# Fitting an antibody to a Clostridium DUF4176 protein

A surface that mixes positive charges with hydrocarbon poses a chemical problem: a binder must cover the nonpolar groups without stranding charged ones away from water. This site on a DUF4176 domain-containing protein from Clostridium is such a surface, with lysine and arginine beside leucine, methionine and phenylalanine.

Target: MVKLLPLGSVVIIDTEKSEKILIVGRLVRKDIDSNVFDYCGVRAPLGLNGEELVMFNHEDVKRLMFVGFQDEDELVYSATITKQREDVKKNNTKY

Starting antibody Fv: VH: QVQLQESGPGLVKPSQTLSLTCSFSGFSLGNVAYEVGWIRQPSGKGLEWLAYIAGYDINGYNPSLKSRLTISKDTSKNQVSLKITSVTAADTAVYFCARISDLNFDYWGQGTLVTVSS VL: DIQMTQSTSSLSASVGDRVTITCRASQRIDNDLAWYQQKPGKAVKLLIYYASNLRSGVPSRFSGSGSGTDYTLTISSLQQEDFATYFCQQSYSTAYTFGQGTKLEIK

Modelled complex:
């Protein structure tokens, strides 16, 4: 069972360039007909700047730079999305 | 007082699997700010990064060796293990483990020599 | 992979000399470069990170500089304990690579 990173975590997903991505969403899709991605993010330190969000999955994470804030609310929600992710991945053979 | 120590078999026969253990103290992999990596150095040659392991089941491997490498951890024991399958004489090297912080190898073990010989 | 080249494999110098060791990357690495010191029988030490930041506890005679593809480690007044091999390493890509090393011998 894959535990997703908290919002506010910073990762690198590109093997050729160590570009930092700030995670701002989890279990997201571009549209109703597309696959569910584990994460969406924005480029650090730029943040939300009108550009498209970067969509990626947990297996695309190459480096973990920072783990976001974890309080009781995050612990509860993390359990919920972990279960939801398992259900989505069982119905979709793709991670 | 961060310390890391490698342990390994010393001598391994060709085609076997090389197993290495890194035991460390002064930090924990429960702290996701820290990672542990493996680096090797063949005699008279430079340093070659092999793998790292981090929190959240995130790990990475040197692409040229990826098919032969497996890294794992036991956070409660402060240990990281590396396995290298199908070894040859080219895998003879001193093997180091090191802590990674902010993408830098800031503390290293003293290294353990592994010789692949029939 | 990003290749790191240290064109000089061995240098000889005297105590008190200023020594410069160079490192070239096969592409721009945006100062994601570290320098390490290796002595026989000793653990490797991180000296410089992010091209020019001196690690706490490293003597101030060590400094790093450079940008883009060309980086240098400088020892301003060589001491006898500086006899070692020096490696550069890039962290720009997640496939870390090291230079082949420069052995510094003290006469």
């Amino acid at each position: 069972m894959v535990k997703l990173l908290p919002l506010g975590s910073v990762v690198i997903i590109d093997t050729e360039k160590s570009e930092k991505i700030l995670i701002v969403g989890r279990l997201v899709r571009k549209d109703i007909d597309s696959n569910v991605f584990d994460y969406c993010g924005v480029r650090a330190p730029l943040g939300l700047n009108g550009e498209e969000l970067v969509m990626f999955n947990h297996e695309d994470v190459k480096r973990l730079m920072f783990v976001g804030f974890q309080d009781e609310d995050e612990l509860v929600y993390s359990a919920t999305i972990t279960k939801q992710r398992e259900d989505v991945k069982k119905n979709n053979t793709k991670y | 007082q961060v310390q890391l120590q490698e342990s390994g078999p010393g001598l391994v026969k060709p085609s076997q699997t090389l197993s290495l253990t890194c035991s460390f103290s002064g930090f924990s992999l429960g702290n996701v700010a820290y990672e542990v990596g493996w680096i090797r150095q063949p005699s008279g040659k430079g340093l070659e990064w092999l793998a790292y392991i981090a929190g959240y089941d995130i790990n990475g491997y040197n692409p040229s060796l990826k098919s032969r490498l497996t890294i794992s951890k036991d956070t409660s024991k402060n240990q990281v293990s590396l396995k290298i399958t199908s070894v040859t004489a080219a895998d003879t090297a001193v093997y180091f483990c090191a802590r990674i912080s902010d993408l830098n190898f800031d503390y290293w073990g003293q290294g353990t020599l592994v010789t692949v010989s029939s | 992979d990003i290749q790191m080249t240290q064109s000089t494999s061995s240098l000889s110098a005297s105590v008190g000399d200023r020594v410069t060791i160079t490192c070239r990357a096969s592409q721009r690495i945006d100062n994601d470069l570290a320098w390490y010191q290796q002595k026989p029988g000793k653990a490797v030490k991180l000296l410089i990170y992010y091209a020019s930041n001196l690690r706490s506890g490293v003597p101030s005679r060590f400094s790093g500089s450079g940008s883009g593809t060309d980086y240098t480690l400088t020892i301003s007044s060589l001491q006898q304990e500086d006899f070692a091999t020096y490696f550069c390493q890039q962290s720009y890509s997640t496939a870390y690579t090291f230079g082949q090393g420069t052995k510094l011998e003290i006469k």

All structures and binding outcomes here are predictions, with no experimental measurements behind them. Antibody residues are labelled heavy or light and numbered sequentially along each chain. Each round mutates the template, the best design so far.

## Round 1: heavy Leu103 to Ile

Heavy Leu103, in CDR-H3, rests against target Arg63 and Met65. With Ile in its place, the predicted outcome is essentially no change in affinity, and the template keeps Leu.

Ile only grazes target Arg63, but heavy Tyr52 gains a hydrogen bond to that residue's backbone and light Thr94 reaches target Ile12. These gains may offset the lost packing.

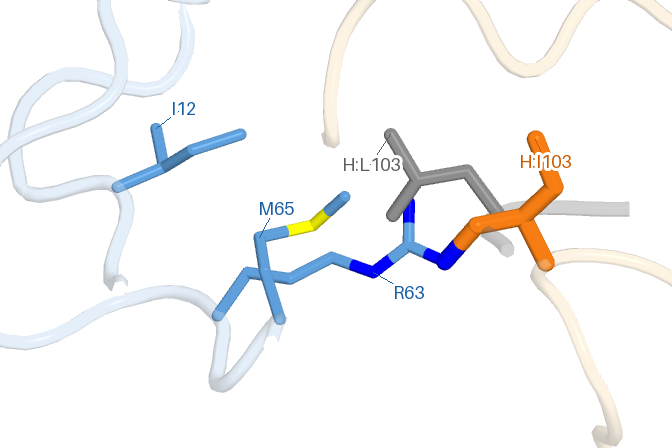
Heavy Leu103 to Ile, with the old side chain gray, the new one orange, and target Ile12, Arg63 and Met65 blue. Here and below, any dashes link polar atoms that lie close in one sampled model; the discussion ignores those that don't recur across predictions.

## Round 2: light Tyr96 to Arg

Light Tyr96, in CDR-L3, lies against target Arg63 and hydrogen bonds to it. In the modelled complex, the Arg variant binds more favorably than the template and replaces it.

The new Arg puts a like charge near target Arg63, which loses its salt bridge to heavy Glu35 and its packing with heavy Tyr52. However, the backbones of light Ser91 and Ser93 now hydrogen bond to it, which may outweigh those costs.

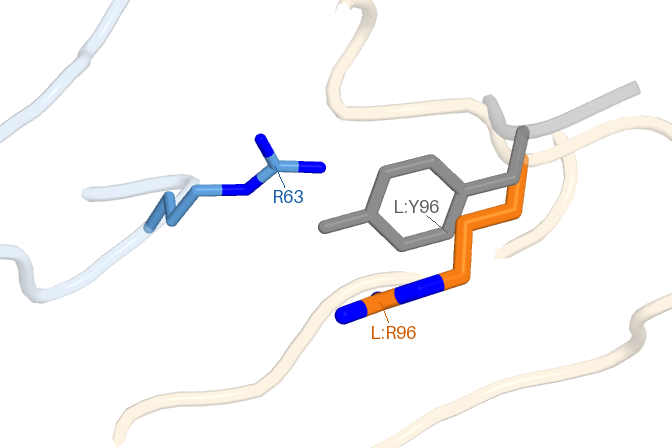
Light Tyr96 to Arg, beside target Arg63.

## Round 3: heavy Val32 to Gly

Heavy Val32, in CDR-H1, contacts target Val67. Mutation to Gly makes predicted binding weaker, so the template stands.

The variant cannot be placed reliably on the target. Gly removes a nonpolar side chain and loosens the backbone, and either could be costly in this version of the loop.

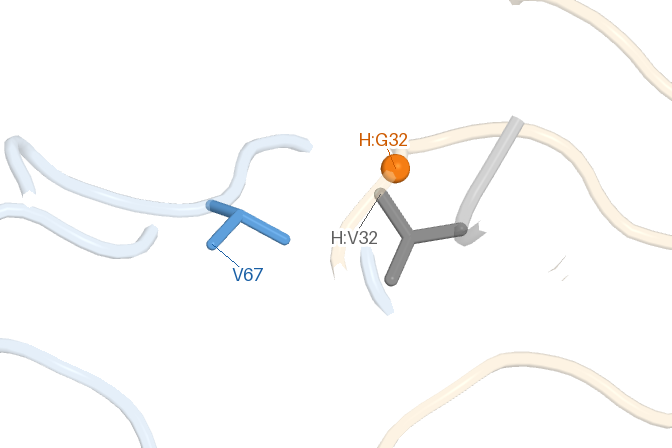
Heavy Val32 to Gly, beside target Val67.

## Round 4: heavy Ile58 to His, light Ser93 to Asp, light Thr94 to Tyr

Heavy Ile58, in CDR-H2, touches target His58, Val61 and Leu64. In CDR-L3, light Ser93 hydrogen bonds with target Thr15 and Arg63, while light Thr94 touches target Ile12, Lys62 and Arg63. With His, Asp and Tyr in their respective places, computed binding shows a large loss relative to the template, which is retained.

No dependable structure emerges, and the loss cannot be assigned to any one mutation.

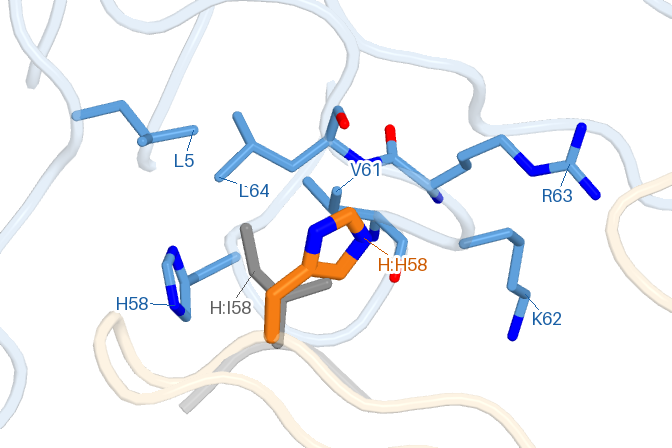
Heavy Ile58 to His, laid onto the earlier design's pose, with target Leu5, His58, Val61, Lys62, Arg63 and Leu64.

## Round 5: light Ser93 to Thr

Light Ser93 bonds to the backbone of target Thr15 and, through its own backbone, to target Arg63. The Thr variant's predicted grip is far looser than before, so Ser stays.

The binding geometry is uncertain. Since Thr keeps the hydroxyl, its extra methyl group may crowd or reshape the loop.

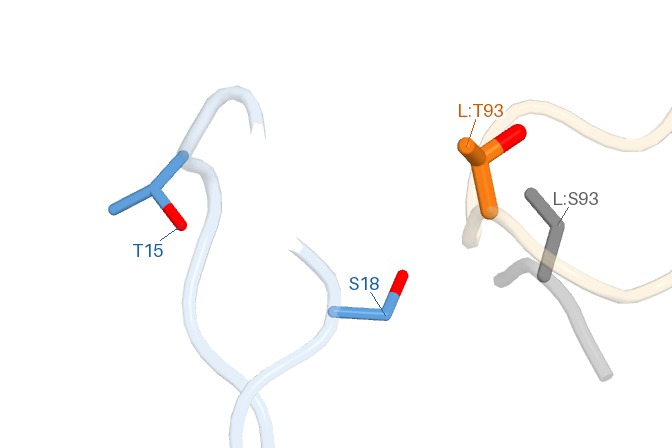
Light Ser93 to Thr, near target Thr15 and Ser18.

## Round 6: heavy Asn31 to Ile, Val32 to Gly and Ile100 to Thr

Heavy Val32 touches target Val67, whereas heavy Asn31 (CDR-H1) and Ile100 (CDR-H3) make no lasting target contact. The predicted outcome of mutating them together is a gain of affinity, and all three mutations enter the template.

Heavy Ile31 brushes target Val67 and Gln70, heavy Gly32 brushes Val67, and heavy Thr100 has no steady partner. Neighboring heavy Ala33 now settles against target Leu64, Met65 and Phe66. Heavy Tyr56 leaves target Val67, and heavy Lys66 no longer sits near the like charge of target Lys62.

A closer fit to the nonpolar strand may explain the gain. Gly32 alone is unfavorable in round 3, so its effect appears to depend on its companions, and no single mutation earns the credit.

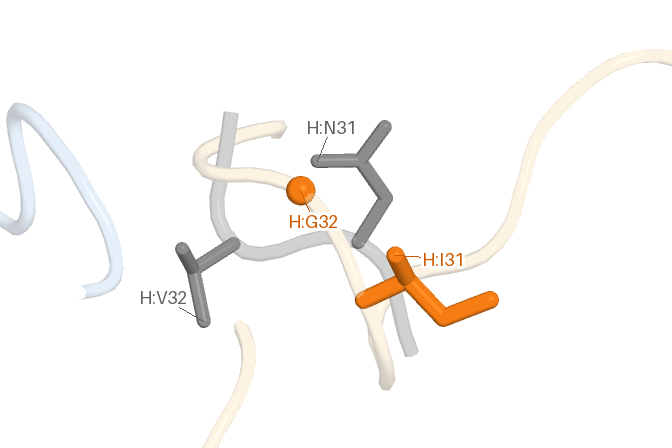
Heavy Val32 to Gly and Asn31 to Ile, with the old binder laid onto the new pose and no target residue close enough to draw.

## Round 7: light Arg96 to Tyr

Light Arg96 sits near the positive charge of target Arg63. In the modelled complex, the variant restoring Tyr binds far more favorably and becomes the template.

Tyr now makes no persistent target contact. Relief of repulsion is plausible, but round 2 prefers Arg, so the effect seems to depend on the intervening heavy chain mutations. The contacts do not fully explain the reversal.

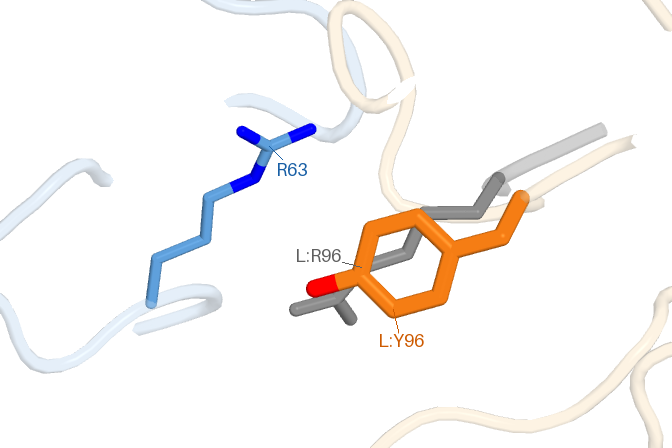
Light Arg96 to Tyr, beside target Arg63.

## Round 8: heavy Leu103 to Gln

Heavy Leu103 lies against target Arg63 and Met65. Mutation to Gln makes predicted binding weaker, and Leu is kept.

Gln touches the same residues, but its polar amide probably suits methionine and the hydrocarbon stem of arginine less well than Leu or Ile does.

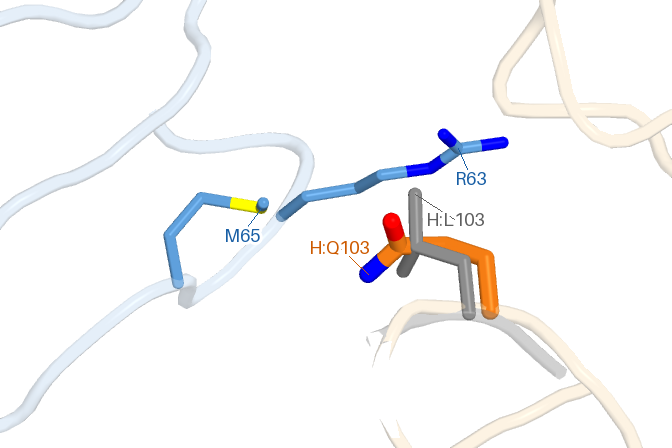
Heavy Leu103 to Gln, with target Arg63 and Met65.

## Round 9: heavy Ile31 to Leu

Heavy Ile31 skims target Val67 and Gln70. For the Leu variant, computed binding is roughly at parity with the template, which keeps Ile.

Leu makes the same glancing contacts, suggesting that branching matters little at this edge of the interface.

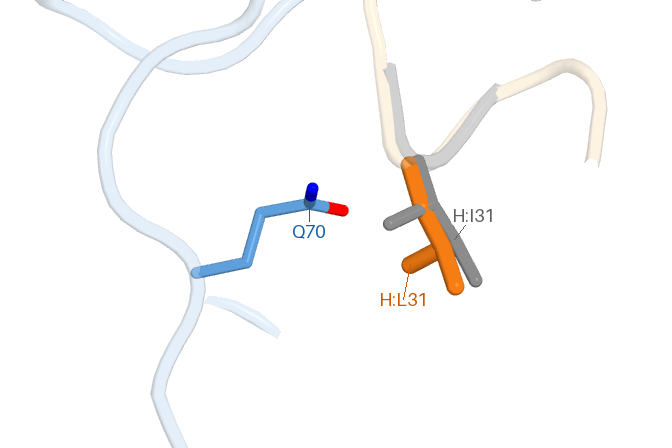
Heavy Ile31 to Leu, near target Gln70.

## Round 10: light Asp32 to Phe

Light Asp32, in CDR-L1, lies against target Lys17 and forms a salt bridge with it. The Phe variant's predicted grip is much looser, so Asp stays.

Phe touches target Ser18 instead. Light Tyr92 loses its packing with target Glu16 and its backbone bond to Lys17, and light Ser91 releases target Arg63. Added heavy chain packing fails to compensate, suggesting that the charge pair also helps position CDR-L3.

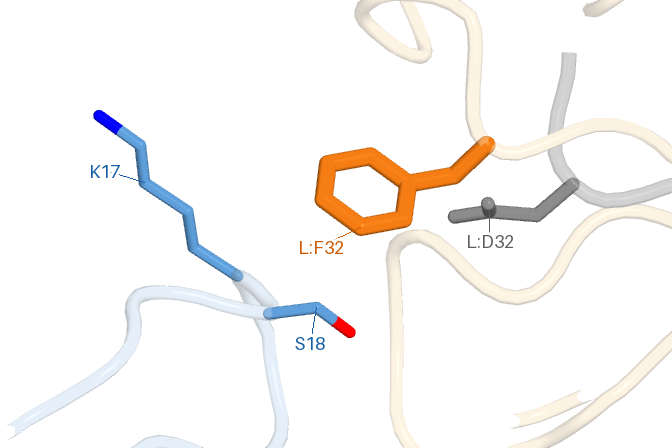
Light Asp32 to Phe, with target Lys17 and Ser18.

## Round 11: light Thr94 to Tyr

Light Thr94 now touches target Thr15 and Arg63, bonding to the Thr15 backbone through both hydroxyl and backbone. With Tyr, the predicted outcome is a loss of affinity, and the template is unchanged.

Tyr contacts target Thr15 and Lys62 and bonds through its backbone to Arg63, but the Thr15 hydrogen bonds vanish. So do those from light Ser91 and Ser93 to target Arg63. The ring probably carries its hydroxyl too far out to replace that of Thr.

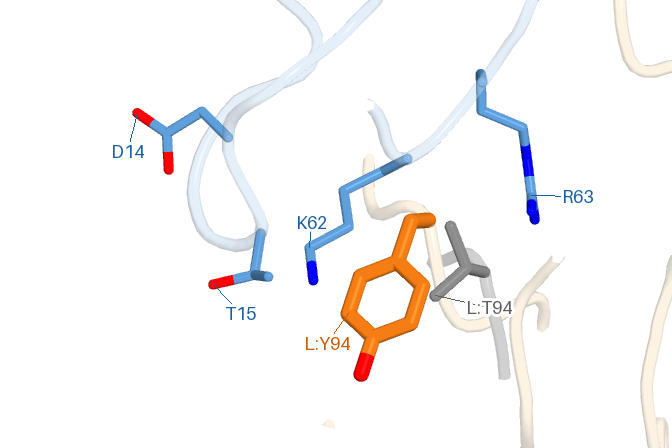
Light Thr94 to Tyr, with target Asp14, Thr15, Lys62 and Arg63.

## Round 12: heavy Gly30 to Gln, heavy Gly32 to Lys, light Thr94 to Arg

Both CDR-H1 glycines graze target Val67, with heavy Gly30 also near target Gln70, while light Thr94 holds target Thr15 and Arg63. In the modelled complex, the triple variant binds far less favorably and is set aside.

Heavy Gln30 still grazes target Val67, heavy Lys32 finds no steady partner, and light Arg94 bonds to the target Lys62 backbone instead of Thr15. Packing is also lost at target Phe66, Met65 and Lys17. Added bulk and positive charge may both contribute, but their effects cannot be separated.

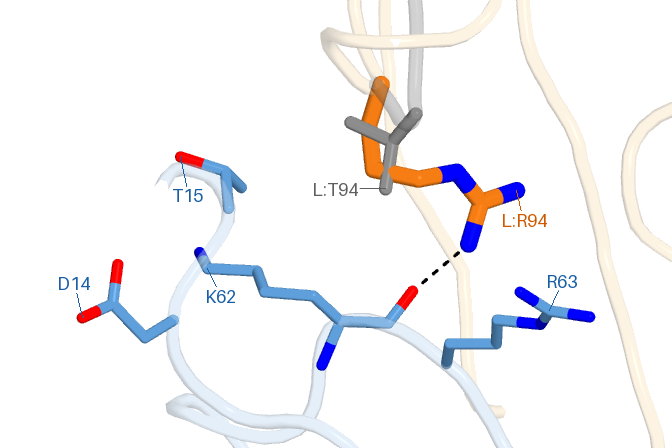
Light Thr94 to Arg, with target Asp14, Thr15, Lys62 and Arg63.

## Round 13: heavy Tyr56 to Phe, light Asp32 to Leu, light Arg55 to Gln

Heavy Tyr56, in CDR-H2, covers target Lys3 through Pro6 and hydrogen bonds to target His58 and Gln70. Light Asp32 pairs with target Lys17, and light Arg55, in CDR-L2, has no stable target contact. Together the mutations make predicted binding much weaker, and none is kept.

Heavy Phe56 preserves the packing and adds target Val67 but loses the Gln70 bond. Light Leu32 merely brushes target Ser18, and light Gln55 remains unengaged. The CDR-L3 losses of round 10 recur, which points to the missing salt bridge without isolating it.

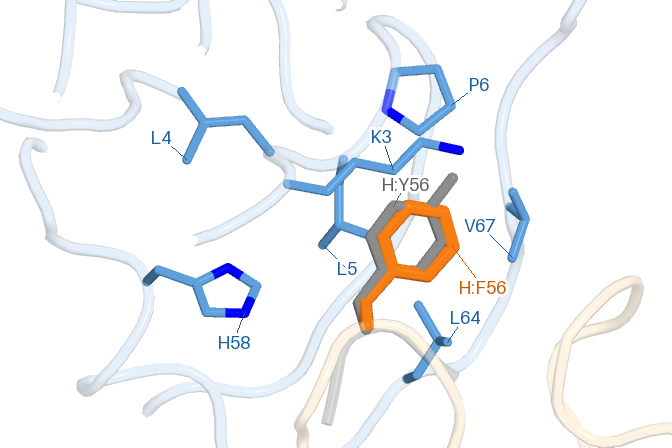
Heavy Tyr56 to Phe, with target Lys3 through Pro6, His58, Leu64 and Val67.

## Round 14: heavy Tyr56 to Thr

Heavy Tyr56 spreads its ring across target Lys3, Leu4, Leu5 and Pro6. For the Thr variant, computed binding shows a large loss, so Tyr remains.

The new contacts cannot be assigned with confidence, but Thr is probably too short to cover this loop or reach target Gln70.

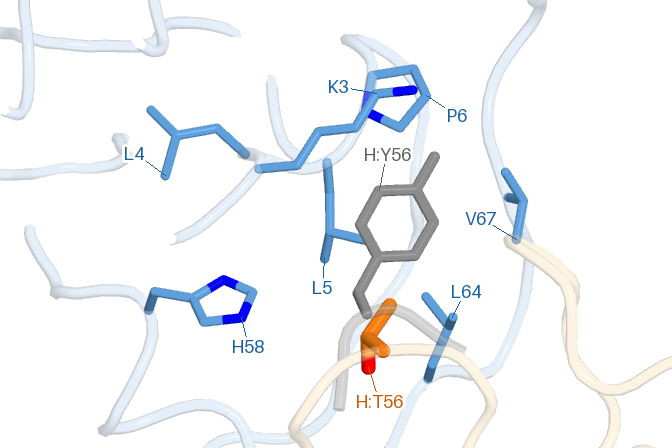
Heavy Tyr56 to Thr, with target Lys3 through Pro6, His58, Leu64 and Val67.

## Round 15: heavy Tyr52 to Gly, heavy Ile58 to Ala, light Thr94 to Val

Heavy Tyr52, in CDR-H2, bonds to the target Lys62 backbone. Heavy Ile58 touches target His58, Val61, Lys62 and Leu64, and light Thr94 bonds to target Thr15. The triple variant's predicted grip is far looser, and the template stands.

No reliable arrangement is found. The mutations remove both bonding hydroxyls and nonpolar surface, and any of these losses could matter.

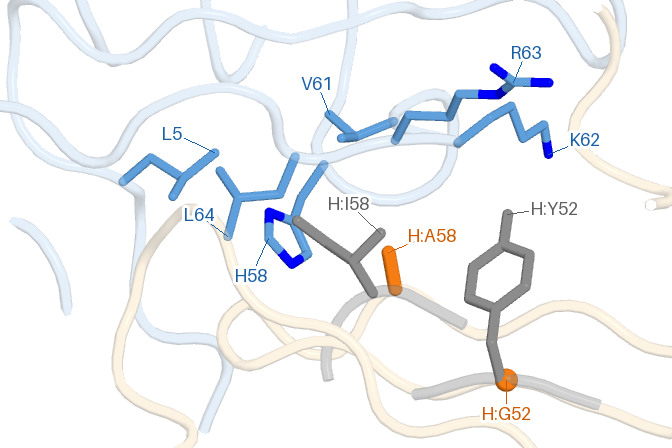
Heavy Ile58 to Ala and Tyr52 to Gly, laid onto the earlier design's pose, with target Leu5, His58 and Val61 through Leu64.

## Round 16: heavy Ile58 to Phe

Heavy Ile58 nestles among target His58, Val61, Lys62 and Leu64. With Phe, the predicted outcome is a large loss of affinity, and Ile is retained.

The variant's placement is unresolved. Since Phe is also hydrophobic, the likely difficulty is the size and flat shape of its ring.

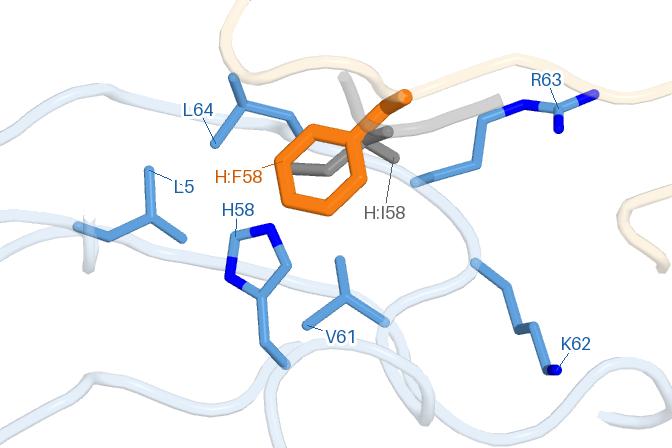
Heavy Ile58 to Phe, with target Leu5, His58 and Val61 through Leu64.

## What this target wants from a binder

The best design is the template from round 7, predicted to bind far better than the start, with a confidently modelled interface. It carries heavy Asn31 to Ile, Val32 to Gly and Ile100 to Thr, with light position 96 back at Tyr.

Final design: VH: QVQLQESGPGLVKPSQTLSLTCSFSGFSLGIGAYEVGWIRQPSGKGLEWLAYIAGYDINGYNPSLKSRLTISKDTSKNQVSLKITSVTAADTAVYFCARTSDLNFDYWGQGTLVTVSS VL: DIQMTQSTSSLSASVGDRVTITCRASQRIDNDLAWYQQKPGKAVKLLIYYASNLRSGVPSRFSGSGSGTDYTLTISSLQQEDFATYFCQQSYSTAYTFGQGTKLEIK

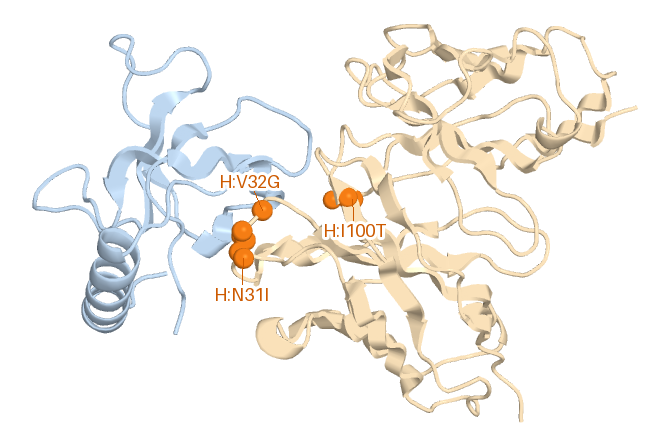
The final complex, with the target pale blue, the binder pale orange and side chains that differ from the start as orange spheres.

On the heavy chain, the predictions favor well-fitted nonpolar contacts: the ring of Tyr56 over target Lys3 through Pro6, branched Ile58 beside target Val61 and Leu64, and Leu or Ile at position 103 near target Arg63. Heavy Tyr52 offers a hydroxyl to the target Lys62 backbone. Heavy Ile31, Gly32 and Thr100 are favored as a set, with small heavy Ala33 against target Leu64 through Phe66.

On the light chain, they favor polar pairing: acidic Asp32 opposite target Lys17, and small Ser93 and Thr94 in a CDR-L3 whose backbone bonds to target Thr15, Lys17 and Arg63.

They disfavor a hydrophobic residue at light 32, extra bulk at light 93 or 94, a ring at heavy 58, a short side chain at heavy 56 and an amide at heavy 103. Arg at light 96 is also disfavored once the heavy chain mutations are present, so a preference seen in one template needs retesting in the next.